Client: The target is the RNA-binding protein KhpA from a Chloroflexota bacterium, with this sequence: MRPRGFARAPIVPAADQFCLNVSRLVVGDPGNLRVSSVEGPNLVVIELSAPPDDIGRLVGRDGRTIGAVRVLADALAQRLGKRVIVDVQPVLRSNGPHG

The starting minibinder is: GLSEEEKREKLIKAVEGRISVLKAIYEELSDPEARENQRIRIESLESIRDFLKSEEFPALFSRNSDKVSKALGELASEALIRYREENLRRLEAQ

Modelled complex:
Amino acid sequence: MRPRGFARAPIVPAADQFCLNVSRLVVGDPGNLRVSSVEGPNLVVIELSAPPDDIGRLVGRDGRTIGAVRVLADALAQRLGKRVIVDVQPVLRSNGPHG
Amino acid sequence: GLSEEEKREKLIKAVEGRISVLKAIYEELSDPEARENQRIRIESLESIRDFLKSEEFPALFSRNSDKVSKALGELASEALIRYREENLRRLEAQ
């Protein structure tokens, strides 16, 4: 039995969790991929943060990969009556230039 | 090209391959925090696999089957590339 406090993962995931899970398929460093979202009544804004080396992989040639993620995420949000925006950002590093 | 079902199966195979690689890495990790993060990643991919295999997946996306098929094809291709690169890196690290 899993520890108390974990909600069971639904078979049909929320759009932000889906974006994270699918993006983990296409990046080289899935352990450092992060998601955040803000959900309103008609819109979910999802931000995916990835290491710089993975931004290109996540976007894909001519945006085709992130476009595919957006199509699937939008289909999930539509079943709840919502639109979705998916943005990709590099990992925010307060001391990145020092490394 | 590939049917929606064939693209779905291709994506499932890619996810299962990635899970297998990540589990092999997990067995070599000793740091408890690293093991927990890897366990969570594996569980995330297993949830995707289960969703892709479920009866709910085709019904959810059937209304946009052309767009869905194209999206699945793009993701399946990218996932296979990532799996091959990850497996090559693992072998090179030996």

Consultant: Every structure and outcome here comes from a computational prediction, with nothing measured in an assay.

Client: The first step changes the binder by F61Y, A71W and R82W. What happens?

Consultant: F61 has no lasting contact, A71 sits against target A68, V71 and L72, and R82 hydrogen-bonds to the backbone of target V26 while touching V27 and R57. The combination is predicted to be damaging, and the binder cannot be placed reliably. Two tryptophans may crowd the interface, but no single change can be blamed.

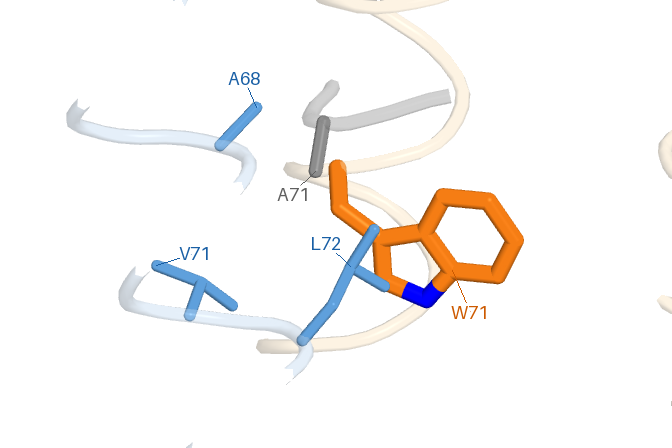
A71W beside target A68, V71 and L72, with the old side chain gray, the new one orange and target residues blue. Here and below, any dashes link polar atoms that lie close in one sampled model; the text goes by what most predictions agree on, which may be fewer bonds.

Client: What about A71S alone?

Consultant: This replaces the alanine facing target A68, V71 and L72. It is predicted to be tolerated, with no real gain, so the starting sequence remains the working design. Serine keeps the same neighbors, probably because it is nearly as small.

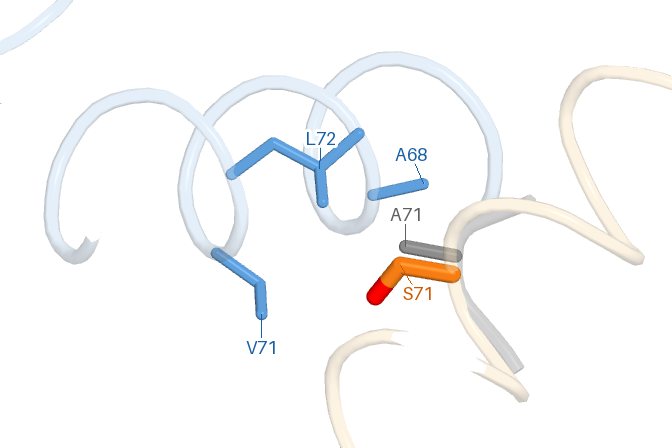
A71S with target A68, V71 and L72.

Client: And L22F, in the binder's first helix?

Consultant: L22 makes no consistent contact with the target. The variant is predicted to bind much more tightly and becomes the working design. F22 reaches target P30, and an aromatic face against a proline ring is a plausible source of the gain. Elsewhere, binder I48 trades target V22 for F18, and binder E56 picks up target I11.

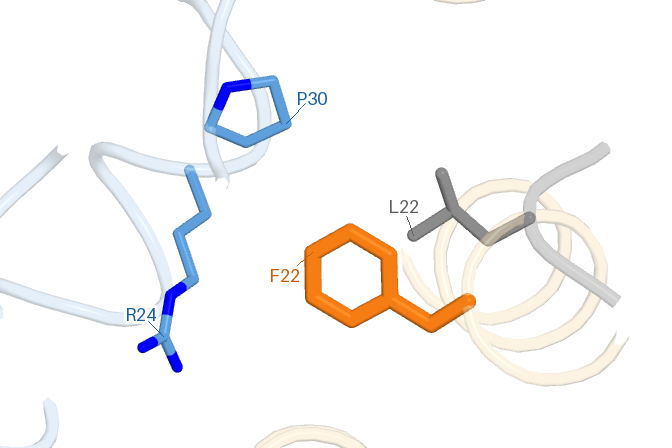
L22F with target R24 and P30.

Client: What does F57N do in the third helix?

Consultant: F57 also lacks a lasting target contact. The predicted effect is negative. Asparagine only grazes target I11 and V12, the binder shifts, and its I48 leaves target F18 and N21. The phenylalanine may support the binder's own fold.

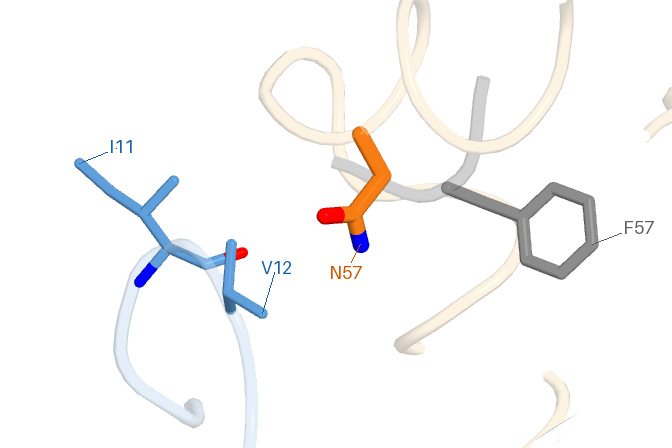
F57N near target I11 and V12, with the old binder superimposed on the new pose.

Client: Suppose R18K, F61L and V68I go in together.

Consultant: In the working design, R18 touches target L25, F61 now lies against target L72, A75 and L76, and V68 meets target L72. The set is computed to be strongly unfavorable. K18 and L61 lose their contacts as the binder moves, while I68 adds target A75. Lost hydrophobic packing could explain it, though the three effects are entangled.

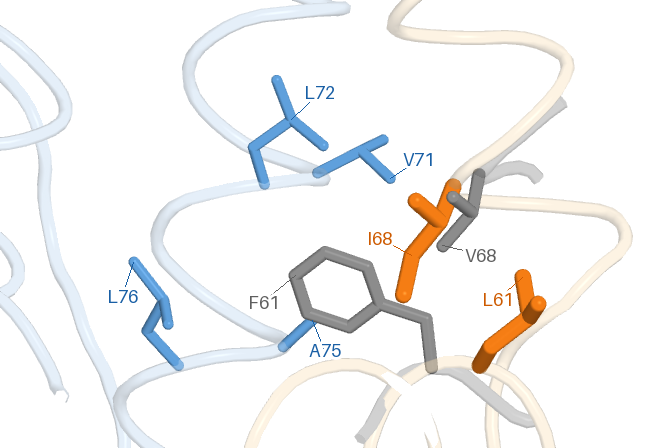
V68I and F61L with target V71, L72, A75 and L76.

Client: How does V68I fare by itself?

Consultant: It adds one carbon to the valine touching target L72. The variant is inferior by the score. Isoleucine still meets that leucine, but the pose shifts, pulling binder V15 off target L25 and binder F51 off target I11. The extra bulk may be awkward in this setting.

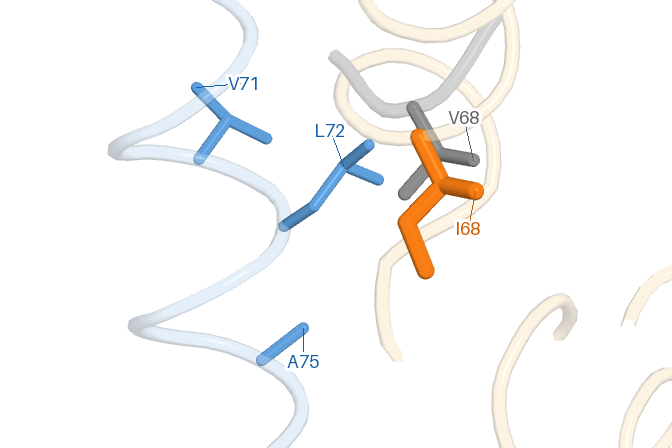
V68I with target V71, L72 and A75.

Client: What about A71K?

Consultant: Here a long, charged residue replaces the alanine against target A68, V71 and L72. It is predicted to bind far more weakly. Lysine keeps those neighbors, but the binder moves and its F61 loses target L72. Since serine is tolerated, this nonpolar patch seems to need a small partner.

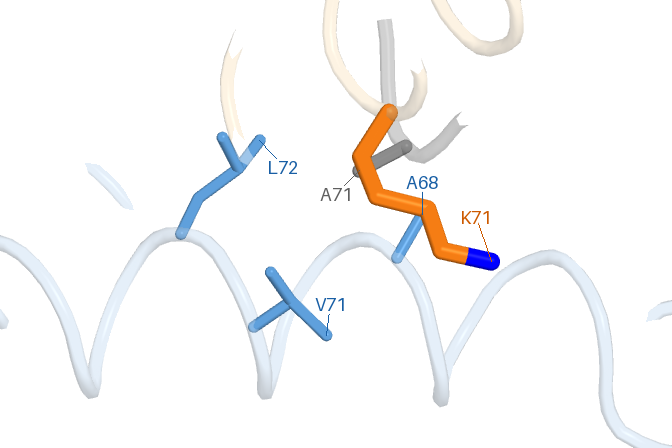
A71K with target A68, V71 and L72.

Client: How about R18K with E74L and S77D?

Consultant: R18 rests on target L25, E74 lies along target R64, and S77 has no stable partner. The predicted effect is negative. L74 keeps target R64 and adds T65, while K18 and D77 hold nothing in a shifted pose. Removing a negative charge beside an arginine may cost something, but that change is not isolated.

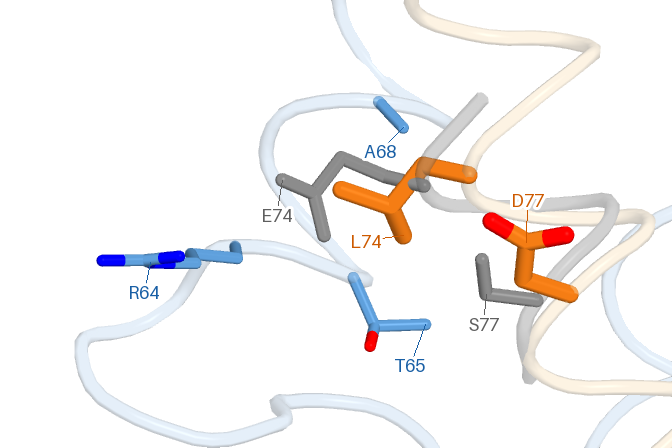
E74L and S77D with target R64, T65 and A68.

Client: And R82F?

Consultant: R82 hydrogen-bonds to the backbone of target V26 and touches V27, though it sits near the like charge of target R57. The change is predicted to be severely damaging. Phenylalanine touches target V27, G28 and R57, but its ring cannot supply the hydrogen bond. That bond apparently matters more than relieving the repulsion.

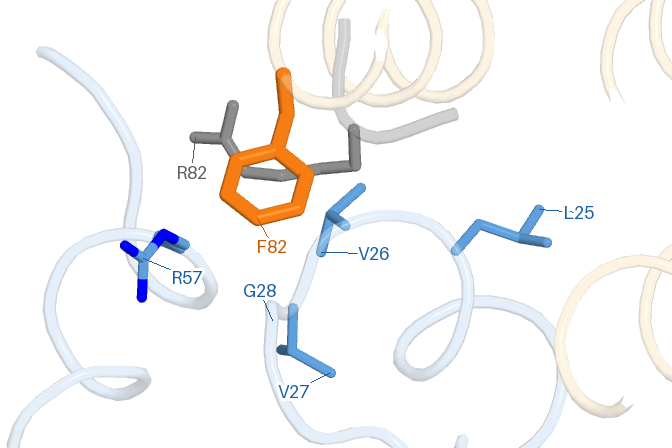
R82F with target L25, V26, V27, G28 and R57.

Client: What comes of F51Y, in the second helix?

Consultant: F51 nestles among target I11, V12, P13, F18 and L76. The variant is predicted to bind more weakly. Tyrosine loses target I11 and V12, and the binder repositions. A hydroxyl is probably hard to accommodate in such greasy surroundings.

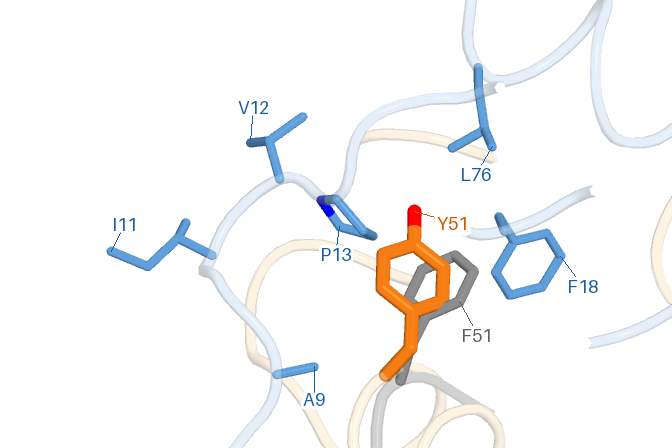
F51Y with target A9, I11, V12, P13, F18 and L76.

Client: And the same substitution at another site, F22Y?

Consultant: F22 is the ring against target P30. The change is computed to be unfavorable. Like the original leucine, tyrosine makes no lasting target contact. Aromatic character alone seems insufficient, perhaps because the hydroxyl keeps the ring from settling on the proline.

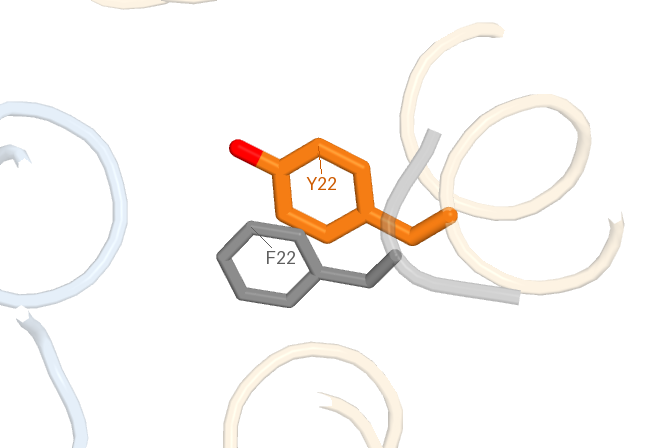
F22Y, with the old binder superimposed on the new pose and no target residue near enough to draw.

Client: What does L60Q do?

Consultant: L60 touches target V12 and R79. The variant is far inferior by the score. Glutamine keeps target R79 and reaches L76 but gives up V12, as does binder F51 in the altered pose. A polar amide likely weakens the hydrophobic cluster around that valine.

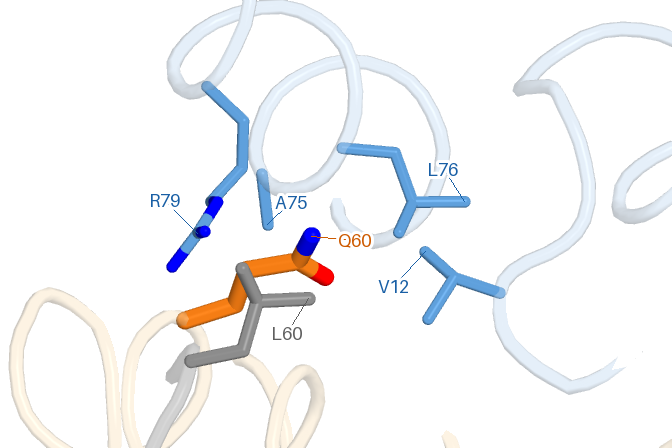
L60Q with target V12, A75, L76 and R79.

Client: How does E78L turn out?

Consultant: E78 lies against target V26. The predicted effect is negative. Leucine keeps that contact and adds target T65, yet the binder shifts and its F51 loses target I11 and V12. The local contacts do not explain the result.

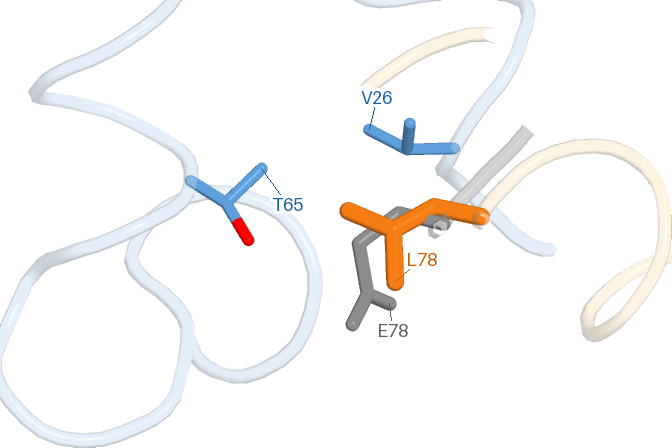
E78L with target V26 and T65.

Client: What if R41Y, S62I and L75R are combined?

Consultant: R41 touches target R24 despite their like charges, S62 sits in a loop with no regular contact, and L75 meets target V22 and A68. The trio is predicted to be highly damaging, and no trustworthy complex emerges. Burying an arginine at binder position 75 is a plausible cause, but the other changes may contribute.

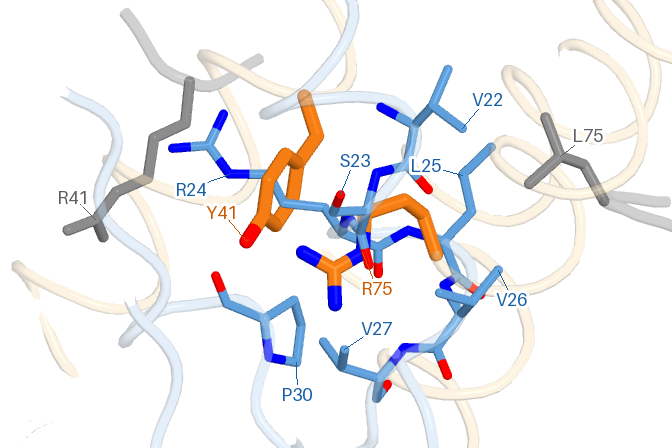
L75R and R41Y near target V22 through V27 and P30, with the variant superimposed on the earlier design's pose.

Client: What about R18K on its own?

Consultant: It keeps the charge of the arginine resting on target L25. The variant is predicted to bind more weakly. Lysine loses the contact, the binder moves, and its V15 leaves target L25 too. Arginine's length and flat end group probably matter beyond its charge.

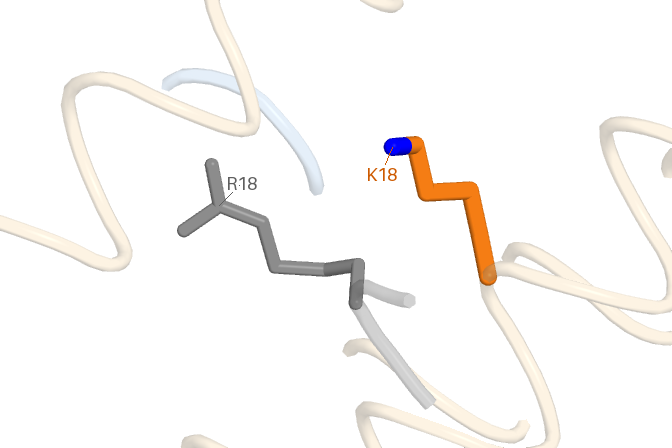
R18K, with the old binder superimposed on the new pose and no target residue close enough to show.

Client: And I48Q, F61I and A71D together?

Consultant: I48 touches target P13, F18 and N21, F61 covers target L72, A75 and L76, and A71 faces target A68, V71 and L72. The set is computed to be very unfavorable, leaving the binder's placement uncertain. Two polar groups on largely nonpolar surfaces could be responsible, as could the lost ring.

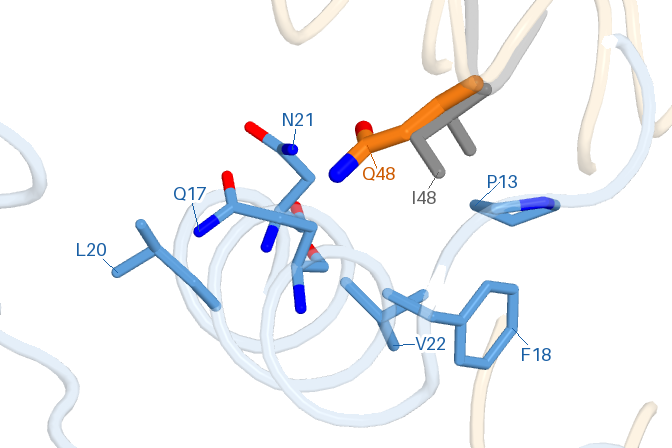
I48Q near target P13, Q17, F18, L20, N21 and V22, with the variant superimposed on the earlier design's pose.

Client: What happens with R18A, F22L and E43D?

Consultant: R18 touches target L25 and F22 touches target P30, while E43 has no steady partner in the working design. The result is inferior by the score. None of the new residues holds a target contact. That fits the earlier single changes at binder positions 18 and 22, but says little about E43D.

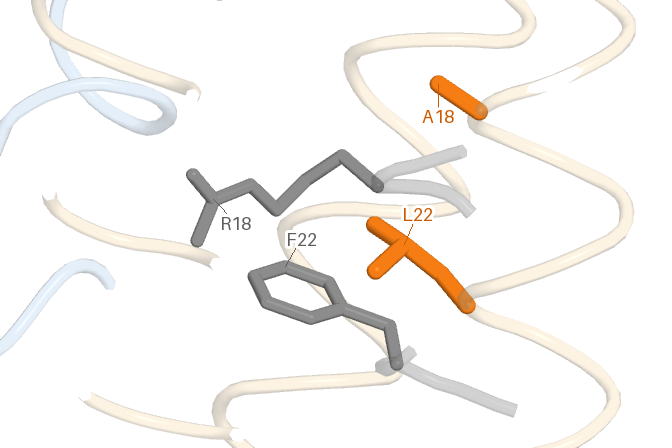
R18A and F22L, with the old binder superimposed on the new pose and no target residue within drawing range.

Client: How about V21E, S47N and V68I?

Consultant: V21 has no lasting target contact, S47 just brushes target A9, and V68 meets target L72. Together they are predicted to be advantageous, and all three enter the working design. The new residues have the same contacts as the old. Elsewhere, binder R18 hydrogen-bonds to the backbone of target V27, binder A14 reaches target L25, and binder L72 meets target L72. V68I alone is unfavorable, so the gain presumably depends on one or both of its companions, though their own contacts do not show how.

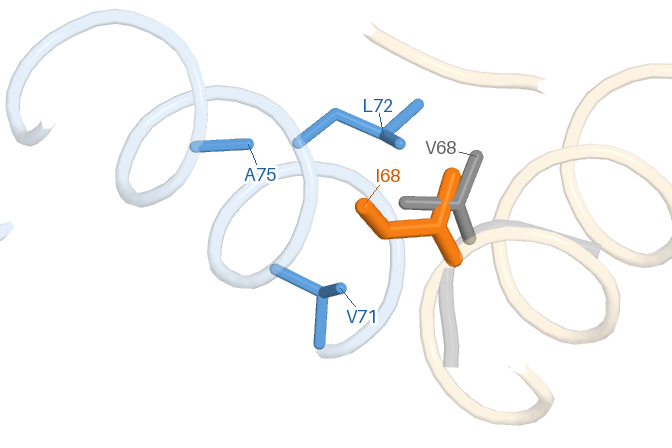
V68I with target V71, L72 and A75.

Client: Which design is best overall?

Consultant: That one, carrying V21E, L22F, S47N and V68I. It is far superior to the start by the score, and its interface is predicted with confidence. Its sequence is: GLSEEEKREKLIKAVEGRISEFKAIYEELSDPEARENQRIRIESLENIRDFLKSEEFPALFSRNSDKISKALGELASEALIRYREENLRRLEAQ

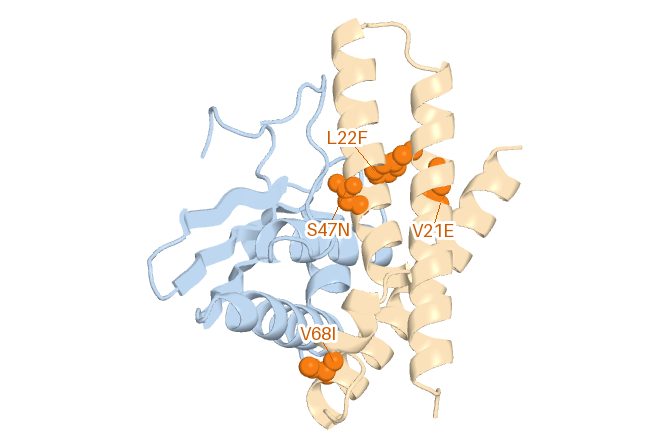
The final complex, with the target pale blue, the binder pale orange and side chains that differ from the start as orange spheres.

Client: So what does this target want from a binder?

Consultant: The predictions favor a close-fitting hydrophobic surface with arginines that reach the target's backbone. They favor binder F22 against target P30, F51 against target I11, V12 and P13, and L60 beside target V12. Binder position 71 does best with a small residue facing target A68, V71 and L72. Binder R18 hydrogen-bonds to the backbone of target R24 and V27, and binder R82 to that of target V26. Binder I48, F61 and L75 add nonpolar packing, although they are changed only in combinations.

The predictions argue against tyrosine at binder positions 22 and 51, glutamine at 60, and lysine at 18 or 71. They also disfavor giving up binder F57, E78 or R82 for the replacements tried. Isoleucine at binder position 68 is favored only in company with E21 and N47.